The patch of target that this binder covers is made of the exposed faces of helices and a loop running between them. It is mixed ground: greasy and aromatic side chains sit beside polar ones, an acidic residue and a few lysines, and some stretches of backbone are open to hydrogen bonding. The target is the HTH lysR-type domain-containing protein from Citrobacter freundii complex, and the helix-turn-helix domain of LysR-type proteins is best known for binding DNA. The binder is a nanobody, a single antibody domain that makes its contacts mainly through three loops, CDR1, CDR2 and CDR3. Everything described here, poses and outcomes alike, comes from computed structures judged at the binding interface, not from laboratory measurement.

The target sequence: MKDINFDFKQLQAFLAVIDTGSFTAAARKLNVTQSSISQQVANLEVGLNTALVNRSQRPIQMTIAGQALYPLGKKLLITVFTCKNISMQ

The starting nanobody: QVKLEESGGGLVQAGGSLRLSCAASERTFDINAMAWFRQAPGAEREFVAVINLSSGYTYYADSVKGRFTISRDNAKVTVYLQMNNLKREDTAVYFCAVAVGGNWGSKESYYDYWGQGTQVTVSS

Predicted complex (target, then binder):
Amino acid sequence: MKDINFDFKQLQAFLAVIDTGSFTAAARKLNVTQSSISQQVANLEVGLNTALVNRSQRPIQMTIAGQALYPLGKKLLITVFTCKNISMQ
Amino acid sequence: QVKLEESGGGLVQAGGSLRLSCAASERTFDINAMAWFRQAPGAEREFVAVINLSSGYTYYADSVKGRFTISRDNAKVTVYLQMNNLKREDTAVYFCAVAVGGNWGSKESYYDYWGQGTQVTVSS
């Protein structure tokens, strides 16, 4: 089994692009540049060796692989942030 | 499962306003977006407006931009459609729809659960 090579920033960028419908809006939401969001999503796609977004549509839509990743990614990030908030209280 | 309760339809004179409401009886982490579609007699159902519940971002059909506003209640899974400057062409059954799969926008295939519809009639 080959190692999975991505990080949470890449996943967060992908989720923000889908939730806001655009790379520009996702960058604004996460307070980073549009080029940074674009690079993070591209790096995630390289790391998974598959496309996750269809950039030709508005709002931005997901590929089949993106649709599989999205709900699991949302749950993962929510769980991680929940654990962080508990430990800081 | 999501159960949708629509309200606010009725008869209104041209130039008037109505506000539709749609409440989801249960919210899960899967609810991405809530939308309004409408169907006039003898016509295909068409997209009106959508709001993404995670981001608050909205999209509108060109025919309603500037006249209709979709919004959400921060405390509940409820969306509203404020319809101003109503025209006879706006007469239709209005349907609330919910997307749970992550894609959202103007295509009916994105929406997994649908309300029963509420009639809006604009008289001249």

Residues are numbered sequentially along each chain, so the nanobody numbers are not those of a standard antibody scheme. In the starting model, CDR2 lies over the target's Asp19, Thr20, Ala25 and Pro59. CDR3 reaches Ile18, Gln61 and Met62, among others, and Asn32 in CDR1 hydrogen-bonds to the target's Tyr70. Each variant below carries its substitutions on the template, meaning the best design so far.

What is the effect of Y59I in CDR2 together with W104L in CDR3 on the affinity of the binder for the target? Predicted affinity decreases, by a large margin, and the starting design stays the template. Tyr59 packs against the target's Pro59. Trp104 does more: its side chain hydrogen-bonds to the backbone of Ile18 and packs on Asp19, Thr20 and Pro59, while its own backbone bonds to Gln61. The variant gives no pose firm enough to read new contacts from. A likely reason is that isoleucine and leucine are greasy but have neither an aromatic ring nor a polar group to replace what is removed.

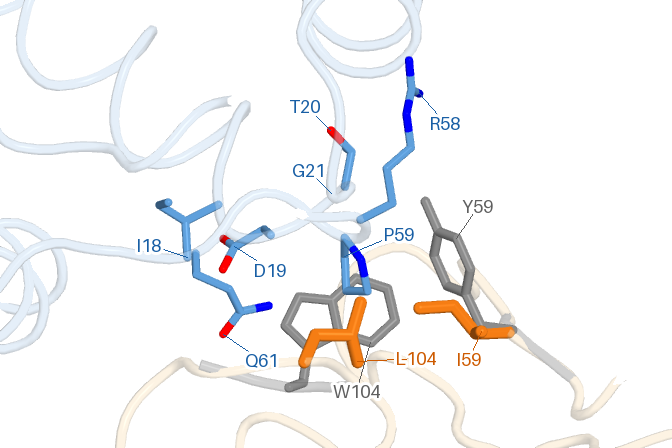
Y59I and W104L drawn on the template's pose, near the target's Ile18, Asp19, Thr20, Pro59 and Gln61, with old side chains in gray, new ones in orange and target residues in blue. Here and below, any dashes link polar atoms that lie close in one sampled model; the text counts only contacts that most of the models share.

Would N103D and Y110F, both in CDR3, likely compromise the hold of the binder on the target? Yes, the model expects the hold to be badly compromised, so the template is unchanged. Asn103 hydrogen-bonds through its side chain to the backbone of the target's Met62 and packs on that residue. Tyr110 packs on Gln61 and hydrogen-bonds to it. Aspartate is close to asparagine in size but brings a negative charge, and phenylalanine keeps the ring but drops the hydroxyl. Either change could plausibly upset these polar contacts, and the pair can't say which matters more, since the variant's pose is too uncertain to inspect.

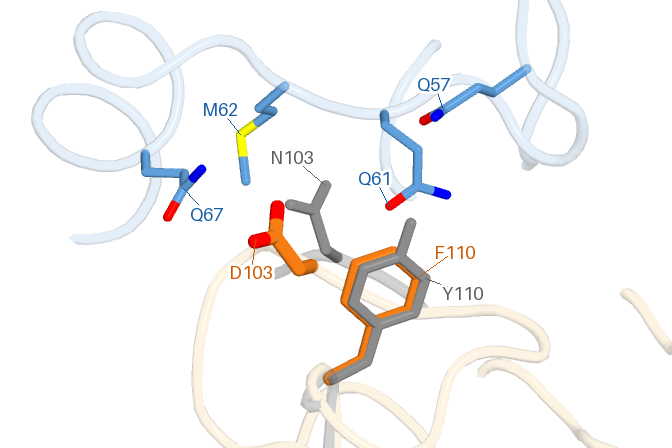
N103D and Y110F drawn on the template's pose, near the target's Gln57, Gln61, Met62 and Gln67.

Would the binder bind better or worse after S55G and Y57Q, two substitutions in CDR2? Much worse, according to the prediction, and the starting design remains the template. Ser55 hydrogen-bonds to the backbone of the target's Asp19 and packs on Asp19 and Thr20. Tyr57 covers Thr20 and Ala25. Glycine has no side chain with which to make the serine's bond, and glutamine exchanges a broad aromatic ring for a flexible polar chain. Those losses probably contribute, though the model offers no dependable picture of what replaces them.

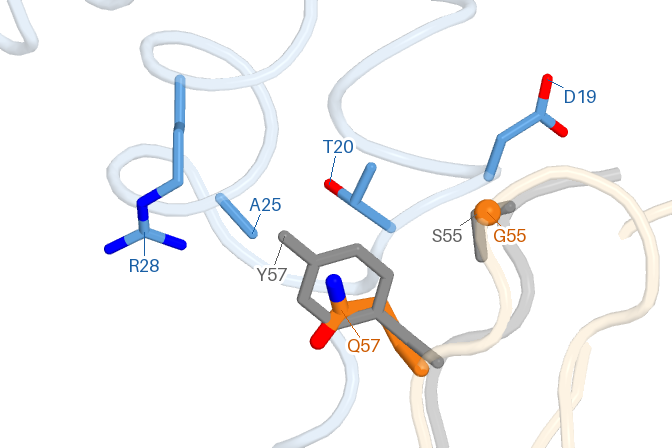
S55G and Y57Q, near the target's Asp19, Thr20, Ala25 and Arg28.

How does S55D with Y57I, at the same two CDR2 positions, compare with the running best? It probably underperforms the template, which therefore stays in place; the predicted drop is plain rather than large. The contacts at stake are again Ser55 on Asp19 and Thr20, and Tyr57 on Thr20 and Ala25. Aspartate puts a negative charge where the serine sits against the target's own Asp19, so repulsion between like charges is a reasonable suspicion. Isoleucine is greasy but not aromatic. With no reliable pose for the variant, the two effects can't be separated.

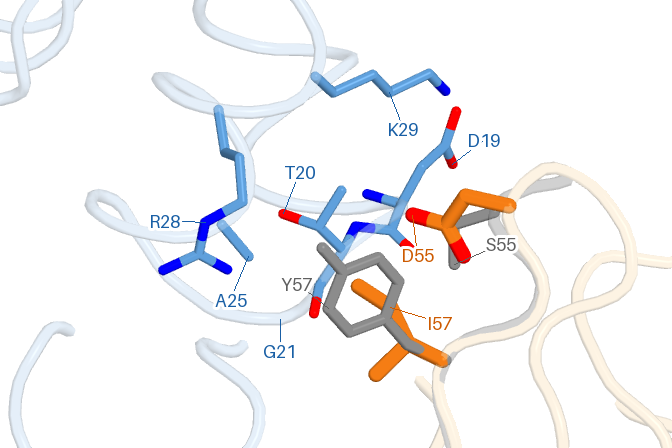
S55D and Y57I drawn on the template's pose, near the target's Asp19, Thr20, Ala25 and Lys29.

What do G102E and Y110M in CDR3 do to the affinity of the binder for the target? Affinity falls sharply in the prediction, and the template carries on unaltered. Gly102 makes only light contact with the target's Ile18, Met62 and Tyr70, while Tyr110 packs on and hydrogen-bonds to Gln61. Glutamate adds both bulk and a negative charge at a spot that had no side chain at all, and methionine can't supply the tyrosine's hydroxyl. Either could be to blame, and the variant's placement is too unsure to show how the loop responds.

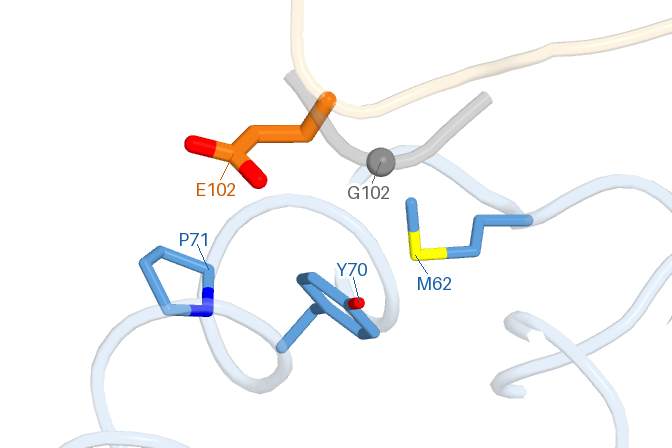
G102E, near the target's Met62, Tyr70 and Pro71.

Is the combination of Y59D in CDR2 and N103I in CDR3 likely to compromise the binder's hold? Yes, the hold is predicted to be weaker, though not drastically so, and the template doesn't change. Tyr59 rests on the target's Pro59, and Asn103 bonds to the backbone of Met62 while packing on it. The substitutions reverse the chemistry at both places: a charged group goes where an aromatic ring met a proline, and a purely greasy one goes where an amide made a hydrogen bond. That mismatch is a plausible cause, but the variant's own contacts can't be read with confidence.

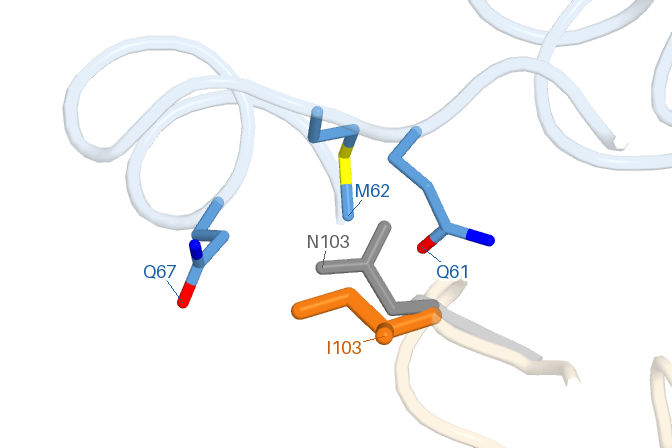
N103I, near the target's Gln61, Met62 and Gln67.

Would the binder do better or worse with Y59L in CDR2 and K107L in CDR3? Worse, apparently, and by a wide predicted margin, so the starting design is still the template. Tyr59 again gives up its packing on the target's Pro59, this time to leucine, which is greasy but lacks the ring and the hydroxyl. Lys107 only grazes Gln57, so its contacts give little reason to expect a large effect from that side. The tyrosine looks like the likelier source of trouble, but the pair doesn't prove it, and no trustworthy pose is available to check.

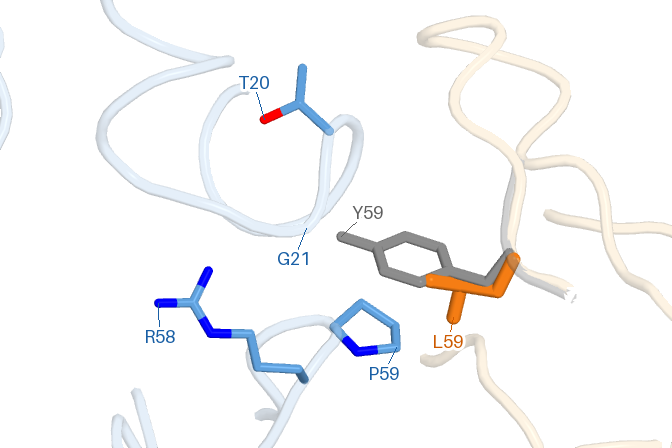
Y59L drawn on the template's pose, near the target's Thr20, Gly21, Arg58 and Pro59.

How does the variant with S54W in CDR2 and G101M in CDR3 compare with the running best? It probably outperforms it by a large margin, and it becomes the new template. Ser54 had touched the target's Asp19, Lys29 and Lys74 only lightly, and Gly101 had done the same with Met62 and Tyr70. Now Trp54 packs on Asp19, Lys74 and Ile78, while Met101 packs on Tyr70, Pro71 and Lys74. Elsewhere, Tyr110 gains a hydrogen bond to Gln57, and Asn32 loses its bond to Tyr70. The likely reason for the gain is that two large, greasy side chains now cover a surface that was barely used, which seems to outweigh the lost bond. The two came together, so neither can claim the credit alone.

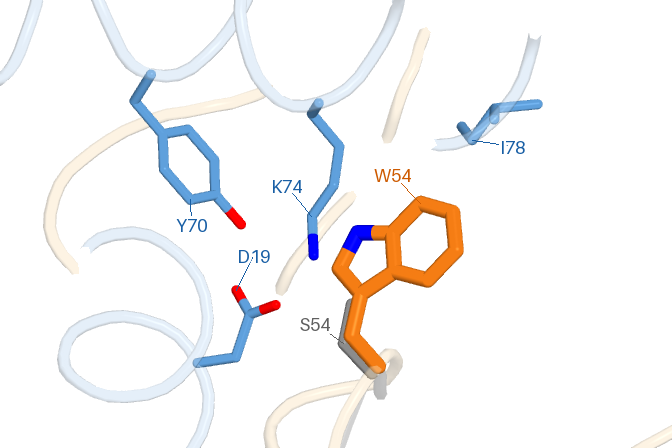
S54W, near the target's Asp19, Tyr70, Lys74 and Ile78.

What is the effect on affinity of Y57W in CDR2 and Y110V in CDR3, added to that template? Predicted affinity increases, a plain improvement, and this variant becomes the template in turn. Tyr57 packed on the target's Thr20 and Ala25, and Trp57 packs on the same two residues. At position 110 the tyrosine's hydrogen bonds to Gln57 and Gln61 disappear, leaving valine with a light touch on Gln61. On paper that is a loss of contacts, so the listed interactions don't fully explain the gain. Tryptophan's larger aromatic surface may help, but the share due to each substitution is unknown.

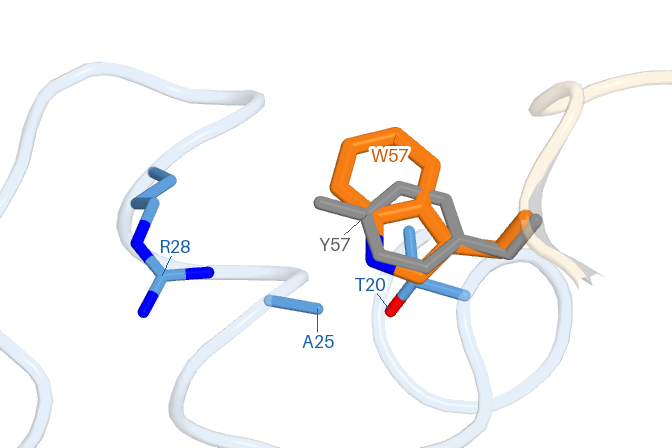
Y57W, near the target's Thr20, Ala25 and Arg28.

Would N32I in CDR1 and M101G in CDR3 likely compromise the hold of the binder on the target? Yes, the prediction is a severe loss, and the template with Trp57 and Val110 is kept. Asn32 now only brushes the target's Tyr70, whereas Met101 packs on Tyr70, Pro71 and Lys74. Glycine has no side chain to cover those three residues, which probably matters, while isoleucine's contribution is unclear. The pose of the variant isn't solid enough to say more.

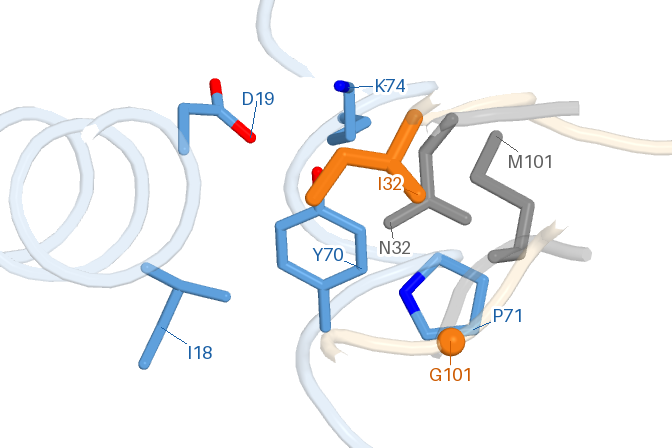
N32I and M101G, near the target's Ile18, Tyr70, Pro71 and Lys74.

Does the binder bind better or worse after W57S in CDR2 and W104T in CDR3? Far worse, the model suggests, so the template stands. Trp57 packs on the target's Thr20 and Ala25. Trp104 hydrogen-bonds through its side chain to the backbone of Ile18 and packs on Thr20 and Pro59, with its backbone bonded to Gln61. Serine and threonine are small and polar, and neither can cover the area of a tryptophan. Losing two large aromatic side chains at once is a sensible explanation, although the resulting interface isn't predicted clearly.

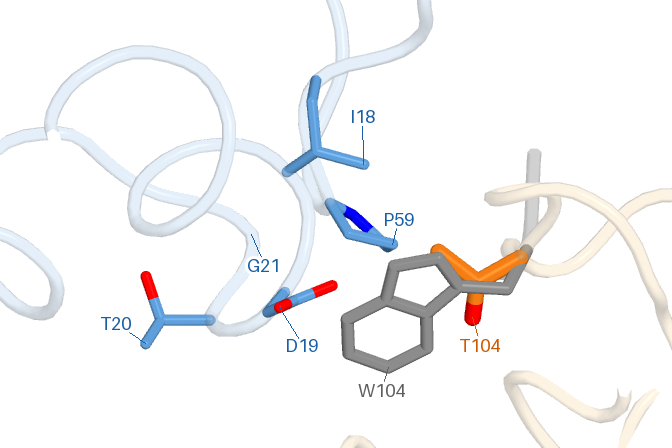
W104T drawn on the template's pose, near the target's Ile18, Asp19, Thr20 and Pro59.

How does the binder with W54S in CDR2 and M101G in CDR3 measure up to the running best? It probably underperforms by a large margin, leaving the template as it was. These substitutions restore the starting residues at both positions, and here the new contacts can be read. Trp54 had packed on the target's Asp19, Lys74 and Ile78, but Ser54 merely skims Asp19, Tyr70 and Lys74. Met101 had packed on Tyr70, Pro71 and Lys74, but Gly101 keeps only a faint contact with Met62. The loss of greasy bulk fits the result, and it supports the value of this pair without dividing the credit between them.

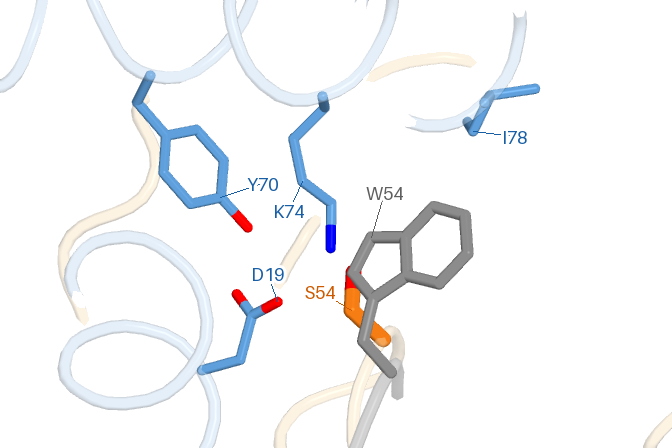
W54S, near the target's Asp19, Tyr70, Lys74 and Ile78.

What happens to the affinity when N103M and W104V are made side by side in CDR3? It is predicted to decrease greatly, and the template is retained. Asn103 packs on the target's Gln61 and Met62 and hydrogen-bonds to the backbone of Met62. Trp104 bonds to the backbone of Ile18 and packs on Thr20 and Pro59. Methionine and valine are both greasy, with no group suited to replacing those side-chain hydrogen bonds, and valine is also much smaller than tryptophan. This probably explains at least part of the fall, though no dependable pose confirms it.

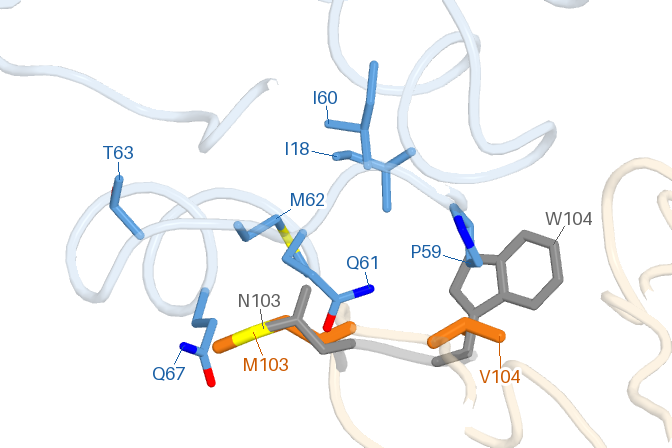
N103M and W104V drawn on the template's pose, near the target's Ile18, Pro59, Gln61 and Met62.

Would N32Q in CDR1 and K107G in CDR3 be likely to weaken the binder's hold? Yes, very much so in the prediction, and the template isn't replaced. The contacts don't account for this. Asn32 only brushes the target's Tyr70, and Lys107 only brushes Gln57, so little direct binding is at risk. Glycine may make CDR3 more flexible, which could disturb its neighbors, but that is a guess, and the variant's uncertain pose can't settle it.

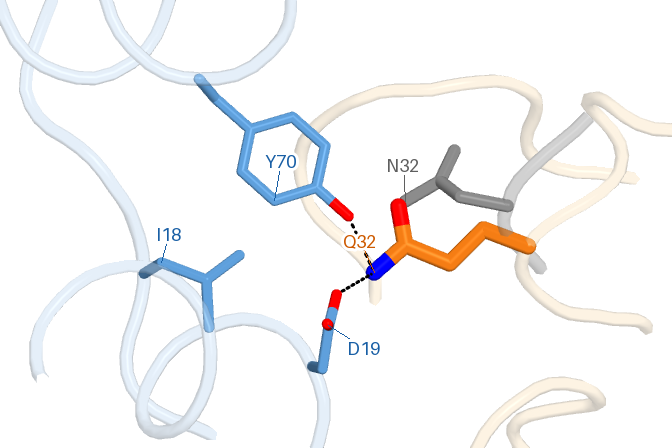
N32Q, near the target's Ile18, Asp19 and Tyr70.

Is the binder better or worse off with Y59H in CDR2 and V110N in CDR3? Much worse, as far as the model can tell, so the template holds its place. In this template Tyr59 packs on the target's Pro59 and also hydrogen-bonds to the backbone of Thr20. His59 still packs on Pro59 but loses the bond to Thr20. Meanwhile Asn110 gains a hydrogen bond to Gln61, which Val110 had barely met. The missing Thr20 bond may be part of the story, but a drop this large is more than the contacts explain. The new bond to Gln61 evidently doesn't rescue the variant.

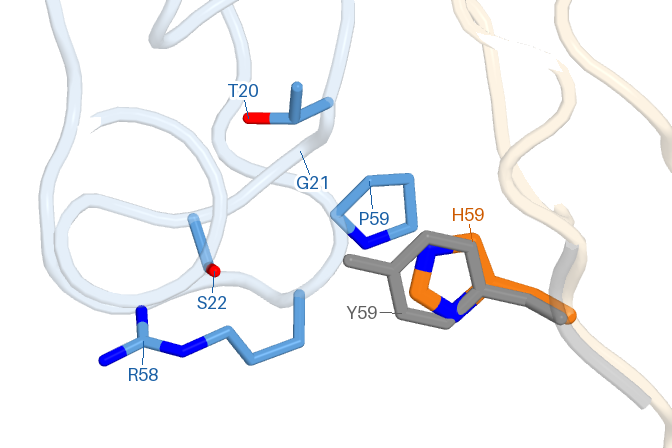
Y59H, near the target's Thr20, Gly21, Arg58 and Pro59.

How do W57S in CDR2 and G102F in CDR3 affect this binder compared with the running best? The variant probably falls far short of it, and the template is unchanged. Trp57 loses its broad packing on the target's Thr20 and Ala25 to a small serine. Gly102, which lightly touches Met62 and Tyr70, gains a bulky ring. Phenylalanine is greasy and uncharged, so if position 102 is at fault, size rather than charge would be the concern. The lost tryptophan could equally be responsible, and the predicted pose is too vague to decide.

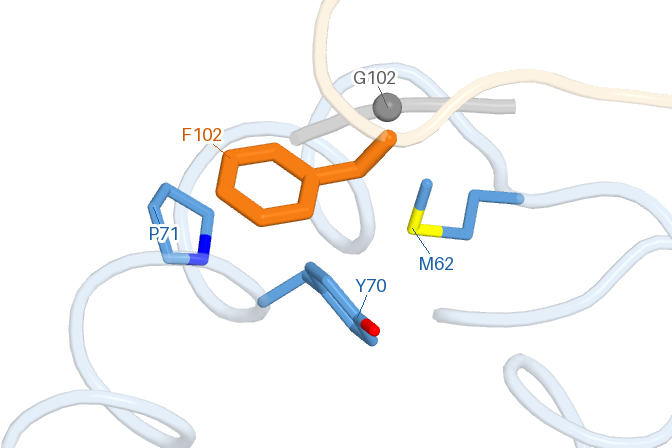
G102F, near the target's Met62, Tyr70 and Pro71.

What is the effect of G105S and K107A, both in CDR3, on the affinity of the binder for the target? Predicted affinity drops steeply, and the template goes forward as it is. Neither residue does much at the interface: Gly105 lightly touches the target's Pro59, and Lys107 lightly touches Gln57. Direct contacts therefore don't explain the size of the loss. Glycine allows backbone shapes that serine disfavors, so an altered loop shape is possible, but there is no firm pose to test the idea.

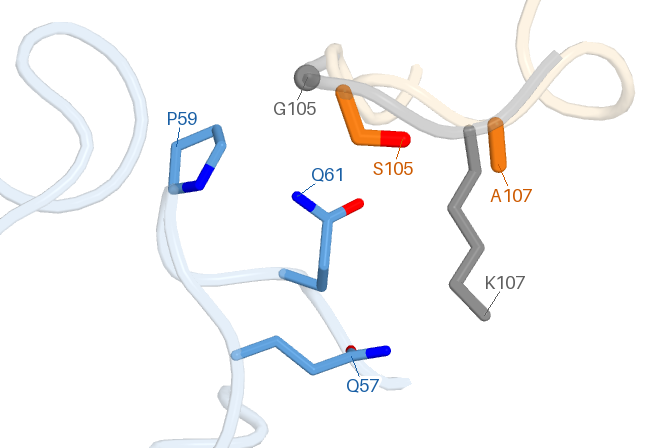
G105S and K107A, near the target's Gln57, Pro59 and Gln61.

Would Y59F in CDR2 and G102A in CDR3 likely compromise the hold of the binder on the target? Yes, the hold is expected to be far weaker, so the template is kept once more. Tyr59 packs on the target's Pro59 and hydrogen-bonds to the backbone of Thr20. Phenylalanine keeps the ring but lacks the hydroxyl, so it can't make that side-chain bond. Alanine adds just one small group at Gly102, beside Met62 and Tyr70. The missing hydroxyl is a plausible cause, but the partner substitution prevents a clean verdict, and the variant's contacts remain unresolved.

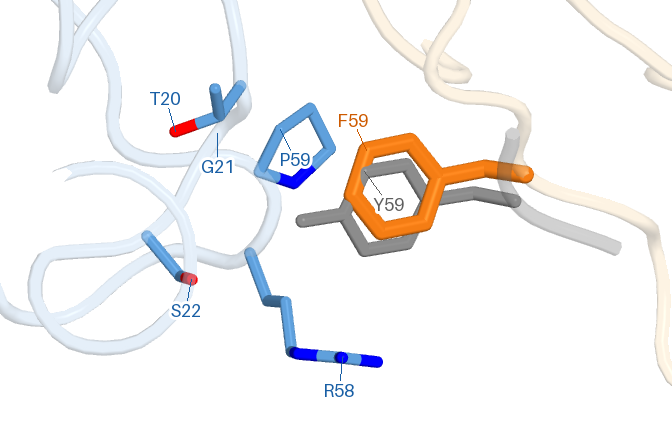
Y59F, near the target's Thr20, Gly21, Arg58 and Pro59.

The best design overall is therefore the one carrying S54W, G101M, Y57W and Y110V, predicted to be far better than the start and with a confidently modelled interface.

The final nanobody: QVKLEESGGGLVQAGGSLRLSCAASERTFDINAMAWFRQAPGAEREFVAVINLWSGWTYYADSVKGRFTISRDNAKVTVYLQMNNLKREDTAVYFCAVAVMGNWGSKESVYDYWGQGTQVTVSS

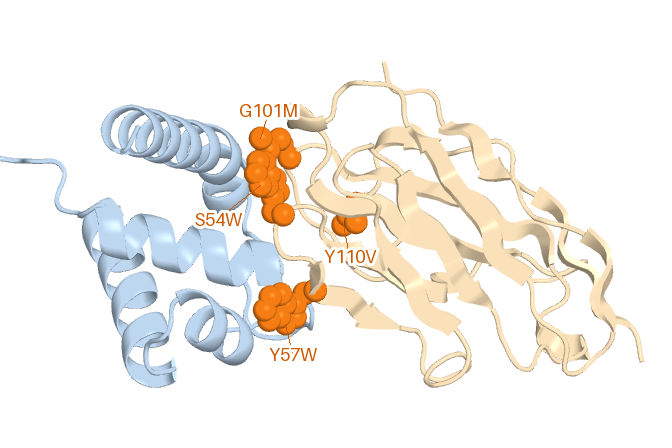
The whole final complex, with the target in pale blue, the binder in pale orange and the side chains that differ from the start as orange spheres.

What does this target want from a binder? The predictions favor large, greasy side chains at positions 54 and 101, where Trp54 covers the target's Asp19, Lys74 and Ile78, and Met101 covers Tyr70, Pro71 and Lys74. Adding the pair brought a large predicted gain and reversing it a large loss, though neither residue was ever isolated. Position 57 appears to want an aromatic ring over Thr20 and Ala25: tryptophan is in the best design, while variants with glutamine, isoleucine or serine all fell behind.

Some starting residues look best left alone. Trp104 combines broad packing with a hydrogen bond to the backbone of Ile18, and leucine, threonine and valine all came up short there. Tyr59 seems to need both its ring and its hydroxyl, since every variant that changed it lost ground, even with phenylalanine or histidine. Ser55 and Asn103 suit small or medium neutral polar side chains that can reach the backbone of Asp19 and Met62. At position 110, hydrogen bonds to the target look dispensable, as valine sits in the best design without them.

The predictions advise against negative charge at 55, 59, 102 and 103, and against filling in Gly102, where glutamate, phenylalanine and alanine all appeared in losing variants. Changes at Asn32, Gly105 and Lys107 also appeared only in losing variants, for reasons their light contacts don't reveal. Nearly all of these lessons come from paired substitutions, so they are best held as strong hints until single changes, and real binding experiments, test them.